# Tuning a minibinder against 4-carboxymuconolactone decarboxylase

The starting design was a 66-residue minibinder, two helices joined by a loop, set against a bacterial 4-carboxymuconolactone decarboxylase. Every structure here is a model, and every binding outcome is a prediction drawn from it, not a measurement.

Target sequence: MEHHGERYERGLKALQFVSGQAEPNVVDIATAPDLARYVVEFGYGEVYSKPGLEPRDRQLVIIGALAALGNAAPQLRFHINGALNAGRTRTEVVEALTQIAVYAGFPAAINAITAAAEVFAARDAED

Starting binder: SEIAEQLRAAIAKKEEKIETLRQQLENIPEISSDPESREYMAAATRRRISNARARIRQLREQLRQQ

The binder's first helix lay along target K13 to A22, its loop met target E54 and P55, and its second helix ran past target R56, N85 and A86 toward D127. Binder I28, I31 and M41 gathered around target F17. Each variant was built on the running best, initially this design, and compared with it.

## 1. K17L and N27W

K17L with N27W was flagged as probably binding more loosely than the running best. In the first helix, leucine gave up binder K17's hydrogen bond to the target G20 backbone. Tryptophan reached target Q16 as well as K13, but binder Q24 and I31 lost packing against those residues. Either mutation could have been responsible.

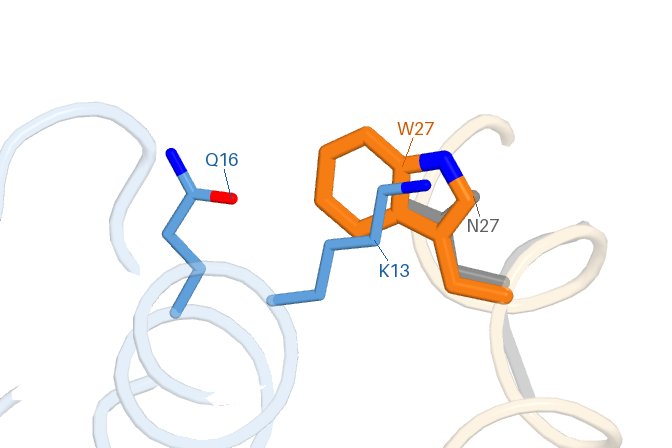
N27W beside target K13 and Q16, with the old side chain gray, the new one orange and target residues blue. These views use one predicted model apiece and draw its polar contacts as dashes; some don't hold up in repeat predictions, and the text doesn't count them.

## 2. Y40Q and A44W

Predicted binding worsened with Y40Q and A44W, both in the second helix. Glutamine only grazed target R56, where tyrosine had rested. Tryptophan gained hydrogen bonds to the target L84 and N85 backbone and contact with G87, yet binder T20 and Q24 lost packing. The added bulk may have shifted the binder.

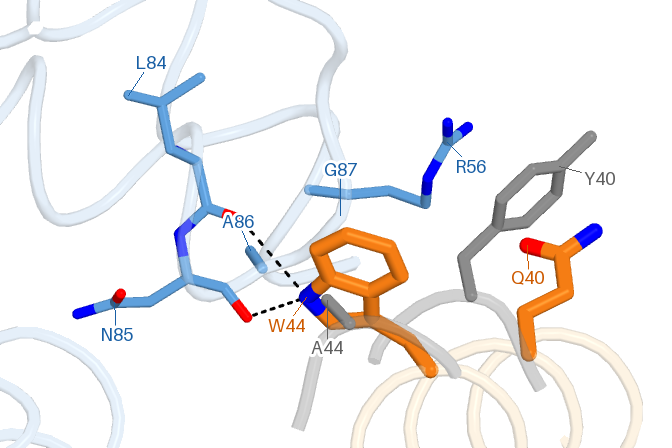
A44W and Y40Q with target R56 and L84 to G87.

## 3. S33K

The computed affinity of the S33K variant came out about even with the running best. The loop serine had hydrogen-bonded to target E54 through both backbone and side chain, while lysine hardly reached it. Perhaps the opposite charges compensated, but the contacts did not show why the loss was tolerated.

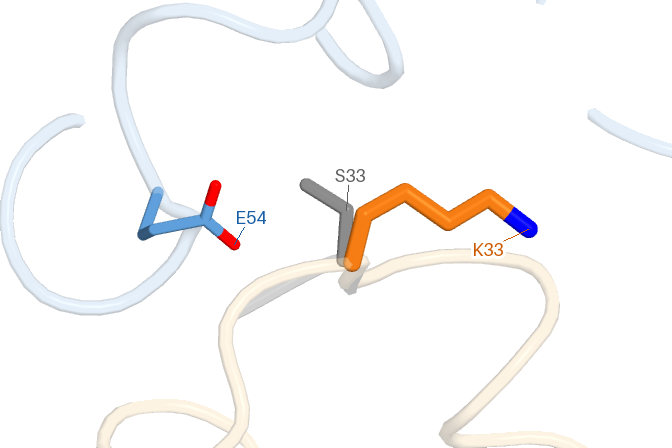
S33K near target E54.

## 4. Y40H

Y40H was flagged as probably indistinguishable from the running best. Histidine lay against target R56 as tyrosine had. Flat rings can stack on arginine, and the smaller one apparently sufficed.

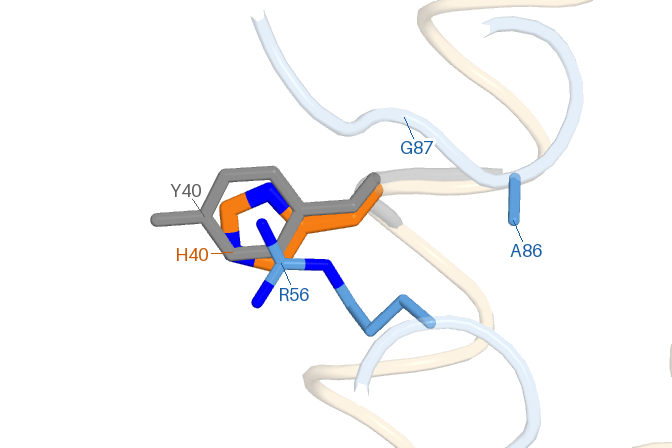
Y40H with target R56, A86 and G87.

## 5. R55H

Modelled binding held with R55H. This second-helix arginine had no consistent target contact, and histidine merely brushed target E126, suggesting a position at the margin of the interface.

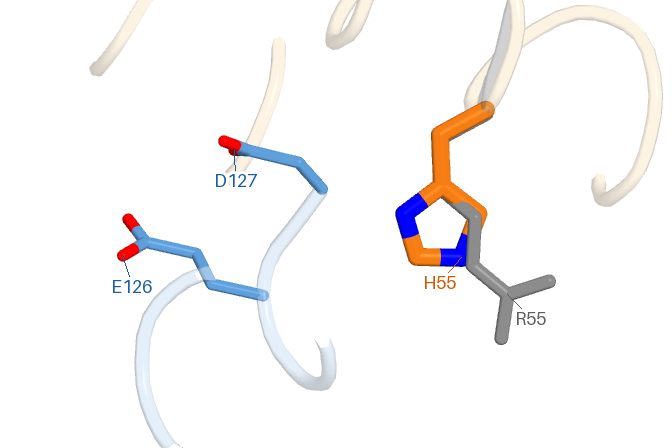
R55H near target E126 and D127.

## 6. N27Q

The predicted affinity of the N27Q variant fell behind the running best. Asparagine had nestled against target K13, whereas glutamine, one carbon longer, only skimmed K13 and Q16. Binder Q24 lost packing on target Q16, though binder R48 gained some on target R123. The shorter amide seemed the better fit.

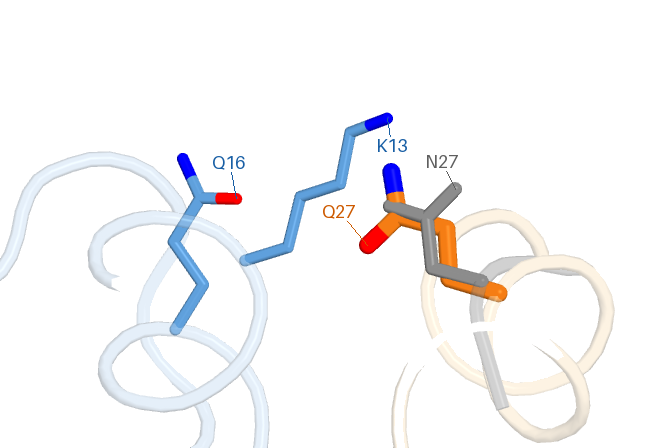
N27Q beside target K13 and Q16.

## 7. K17E

K17E was predicted to bind about as tightly as the running best. It removed the hydrogen bond to the target G20 backbone and put a negative charge near target E126. Both looked unfavorable, so the contacts left the result unexplained.

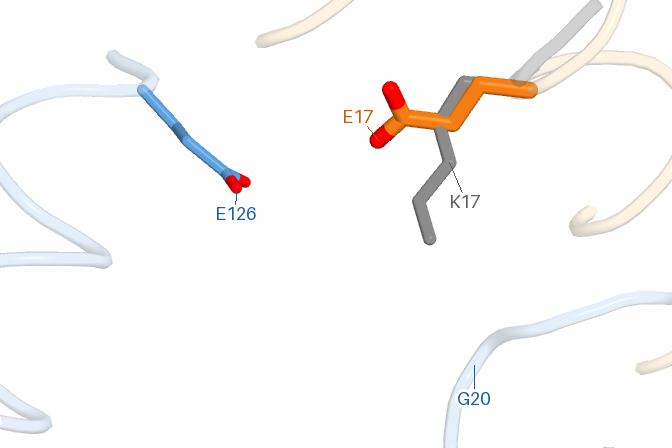
K17E with target G20 and E126.

## 8. N27Q and A44L

Predicted binding worsened sharply with N27Q and A44L, and the complex could not be modelled reliably. Binder N27 had rested on target K13, and A44 had sat just within reach of target L84, N85 and G87. Because N27Q alone had cost less, leucine probably added to the damage, perhaps by crowding that surface.

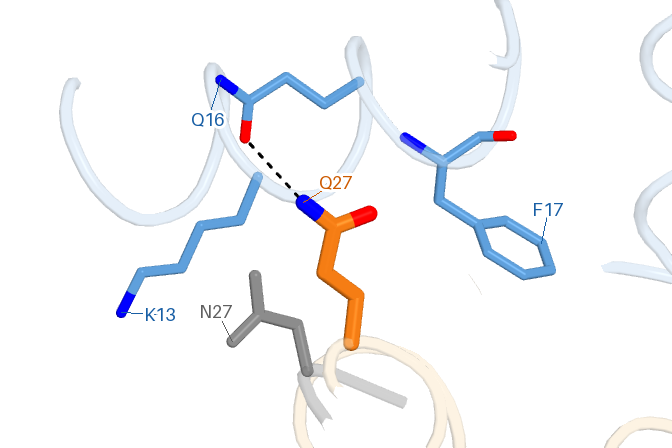
N27Q with target K13, Q16 and F17.

## 9. D34S and R48I

The computed affinity of the D34S and R48I variant came out ahead. In the loop, serine kept aspartate's contact with target E54, shed its matching negative charge and added a backbone hydrogen bond. In the second helix, isoleucine gave up arginine's hydrogen bond to target N85 but removed a positive charge near target R123.

Relief of repulsion plausibly explained the gain, though neither mutation was tested alone. Binder K17 lost its bond to target G20, and binder Q24 its packing on target Q16. Both mutations were carried forward in the new running best.

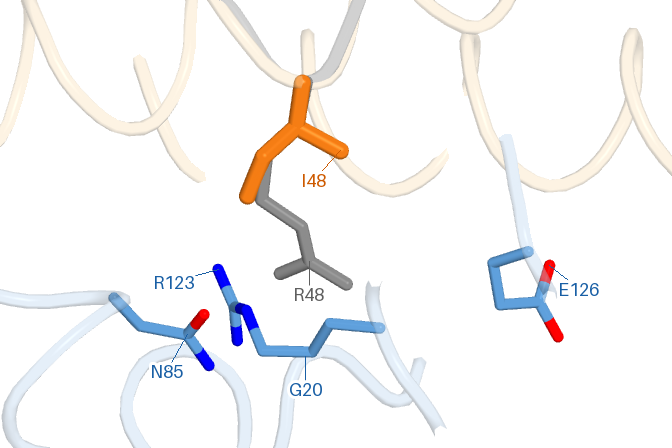
R48I with target G20, N85, R123 and E126.

## 10. S32A

S32A was flagged as probably looser than the running best. Alanine still touched target P55 but lacked the hydroxyl that had bonded to target E54. Binder S37 picked up a hydrogen bond to E54, apparently an inadequate substitute.

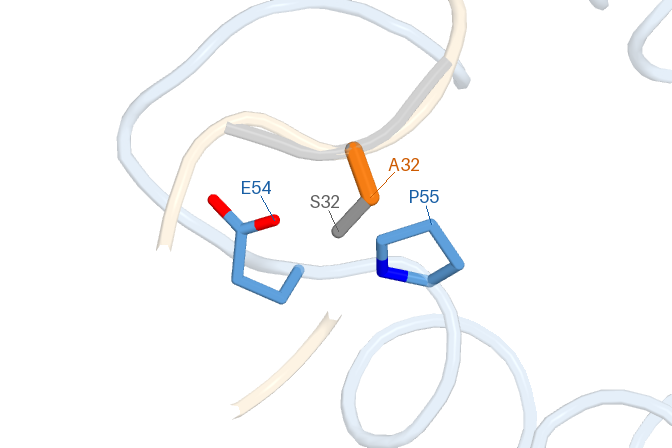
S32A beside target E54 and P55.

## 11. M41T

Modelled binding deteriorated greatly with M41T, leaving no trustworthy placement of the binder. From the second helix, methionine had reached into a hydrophobic patch formed by target F17, P55 and A86. Short, polar threonine probably could not fill it.

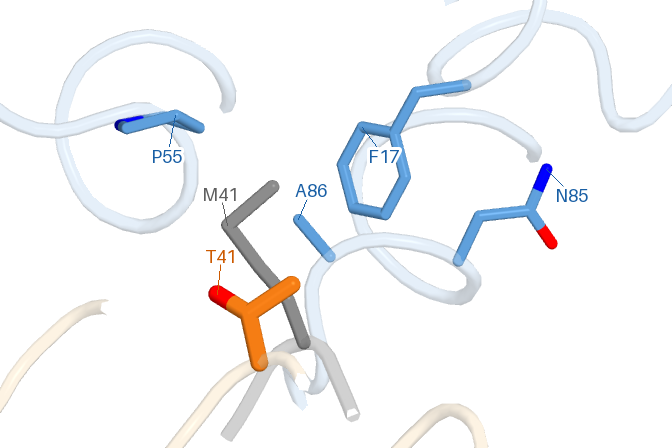
M41T with target F17, P55, N85 and A86.

## 12. K17E

The predicted affinity of K17E, set against the updated running best, came out behind. Lysine had been in light contact with target E126, and glutamate again brought like charges together. Repulsion was a plausible cost, but since this mutation had earlier been neutral, its effect apparently depended on the rest of the design.

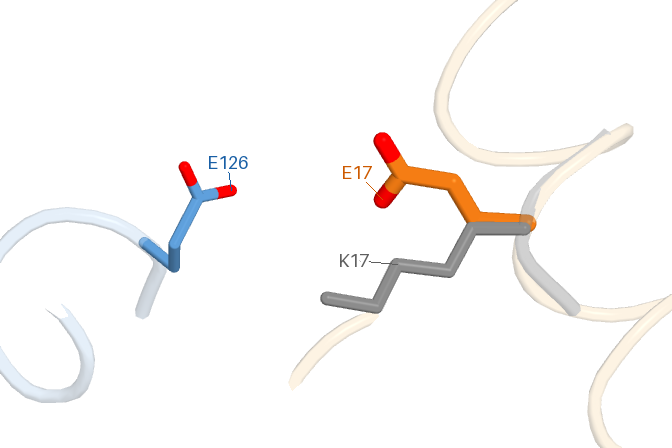
K17E near target E126.

## 13. T20R and I28M

T20R with I28M was flagged as probably far looser than the running best, and no dependable arrangement emerged. In the first helix, threonine had rested on target A22 and isoleucine on target F17. The longer, more flexible replacements may have fitted poorly, but their effects could not be separated.

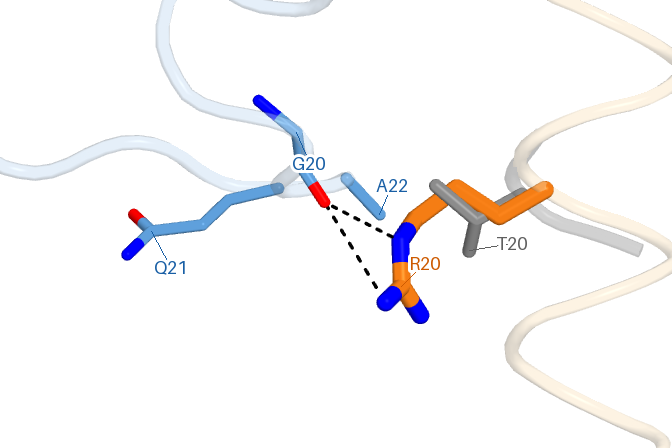
T20R with target G20, Q21 and A22.

## 14. I31T and N51S

Predicted binding dropped steeply with I31T and N51S, and the binder's position became uncertain. Binder I31, ending the first helix, had covered target K13, A14 and F17, while N51 in the second had met target D127. Making a hydrophobic contact polar could be costly, though shortening N51 may also have mattered.

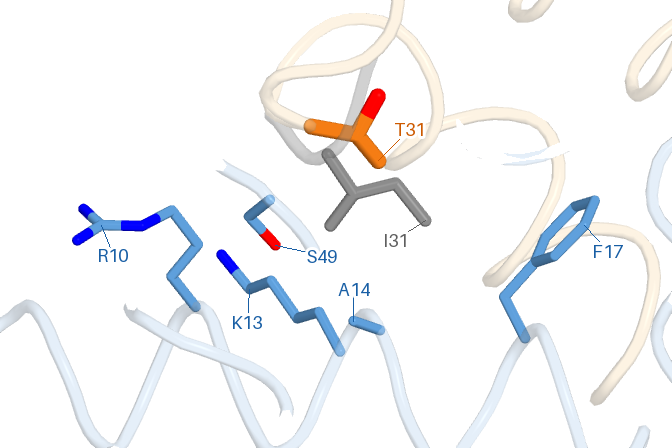
I31T, with the variant laid onto the earlier design's pose, near target R10, K13, A14, F17 and S49.

## 15. K14I and M41L

The computed affinity of the K14I and M41L variant came out far behind. Isoleucine lost binder K14's salt bridge to target E126 and its hydrogen bond to that residue's backbone. Leucine still met target F17, P55 and A86, but binder S34 came away from target E54, despite new contacts from binder Q24, S33 and S37. Either the lost charge pair or leucine's branched shape could have contributed.

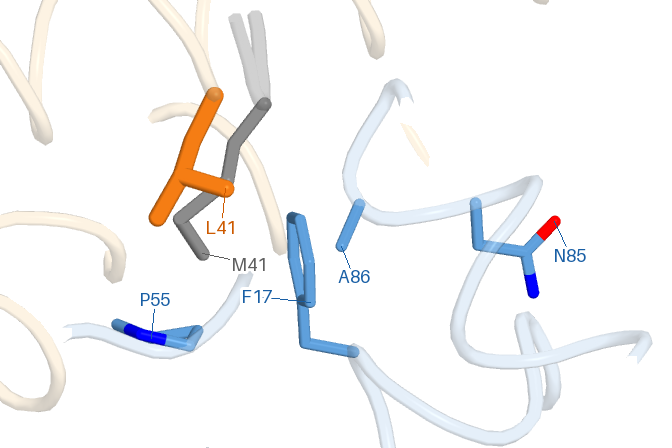
M41L with target F17, P55, N85 and A86.

## 16. Q24M and I31V

Q24M with I31V was predicted to bind more loosely than the running best. In the first helix, methionine spread over target Q16, F17, G20 and Q21 but lost glutamine's hydrogen bond to the Q16 backbone. Valine kept target K13 and A14 but fell short of F17. Broader packing at one position apparently did not offset these losses.

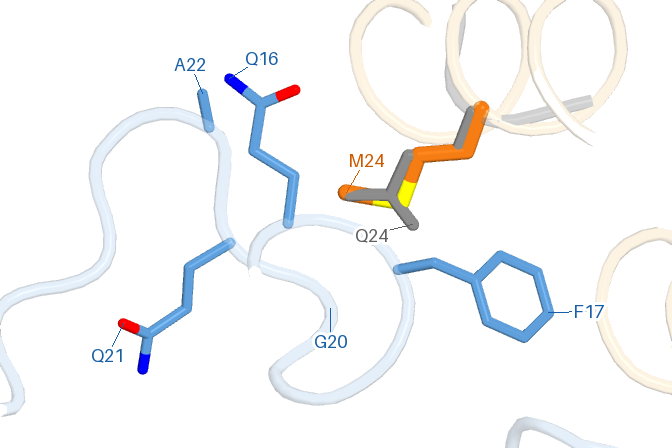
Q24M with target Q16, F17, G20, Q21 and A22.

## 17. Q24L and S33P

Modelled binding worsened greatly with Q24L and S33P. Leucine lay against target Q16, F17 and G20 without the hydrogen bond. Proline touched target P51 and E54 but, lacking both a hydroxyl and a backbone NH, lost serine's bonds to E54. Binder S34's backbone bond went too, so the loop and the first helix may both have suffered.

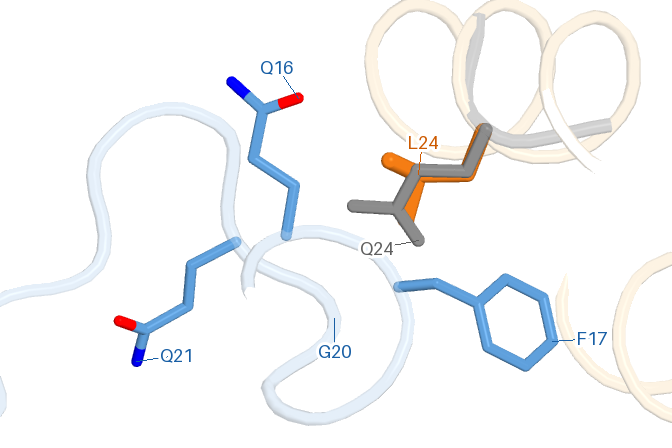
Q24L with target Q16, F17, G20 and Q21.

## 18. Q24N

The predicted affinity of the Q24N variant came out ahead of the running best. Asparagine preserved the hydrogen bond to the target Q16 backbone and the contact with F17, while withdrawing from G20. A shorter amide may make the same bond with less crowding or less flexibility to surrender. Q24N was carried forward.

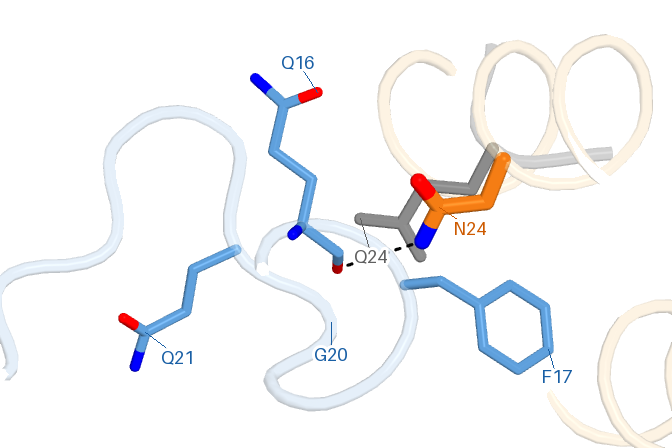
Q24N with target Q16, F17, G20 and Q21.

## 19. S34A and Y40Q

S34A with Y40Q was flagged as probably indistinguishable from the running best, and neither was kept. Alanine retained the packing and backbone bond to target E54, suggesting that this hydroxyl was dispensable. Glutamine now lay against target R56 and hydrogen-bonded to it. Binder M41 also reached R56, while binder N51 left target D127. This tolerance cast suspicion on A44W in the second variant.

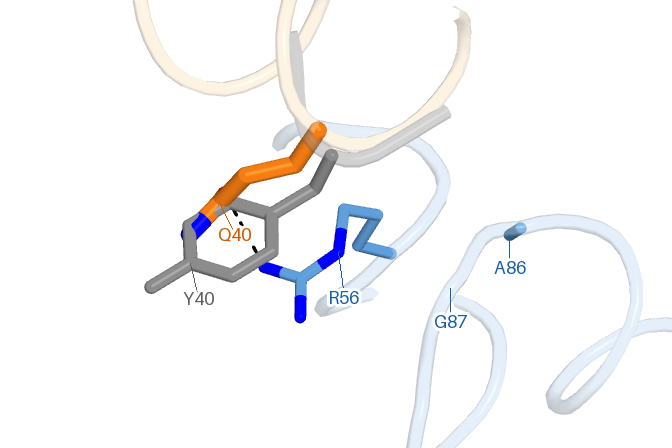
Y40Q with target R56, A86 and G87.

## What this target wants from a binder

The best design carried Q24N, D34S and R48I and was predicted to bind far better than the start, with a confidently modelled interface.

Final binder: SEIAEQLRAAIAKKEEKIETLRQNLENIPEISSSPESREYMAAATRRIISNARARIRQLREQLRQQ

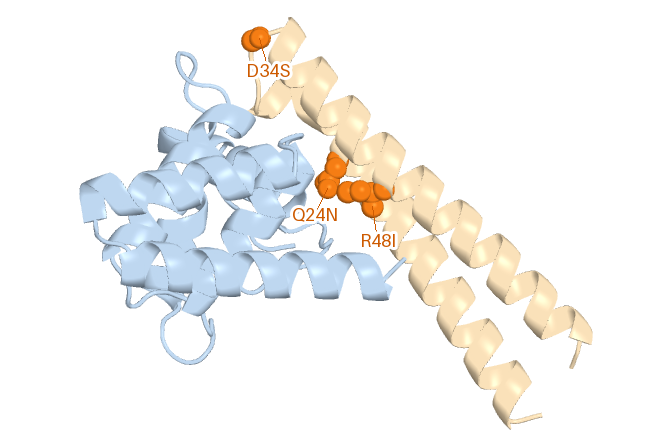
The final complex, with the target pale blue, the binder pale orange and the side chains that differ from the start as orange spheres.

The predictions favored hydrophobic side chains around target F17: methionine at binder position 41 and isoleucines at 28 and 31, although only 41 was probed alone. Beside them, they favored short amides, with binder N24 bonding to the target Q16 backbone and N27 resting on target K13, which also formed a salt bridge with binder E30.

At target E54, they favored a loop offering hydrogen bonds, with serine at 32 and a small, uncharged residue at 34. Lysines at binder 14 and 17 suited target E126, and an uncharged residue at 48 appeared to suit the neighborhood of target R123. Binder position 40 accepted a ring or an amide against target R56, while 33 tolerated lysine and 55 histidine.

The predictions generally discouraged like charges across the interface and shortening the side chains around F17. Variants with bulk at 44, arginine at 20, proline at 33 or a nonpolar residue at 24 also fared poorly, though each carried a second mutation. Extra contact alone was no guide to better predicted binding.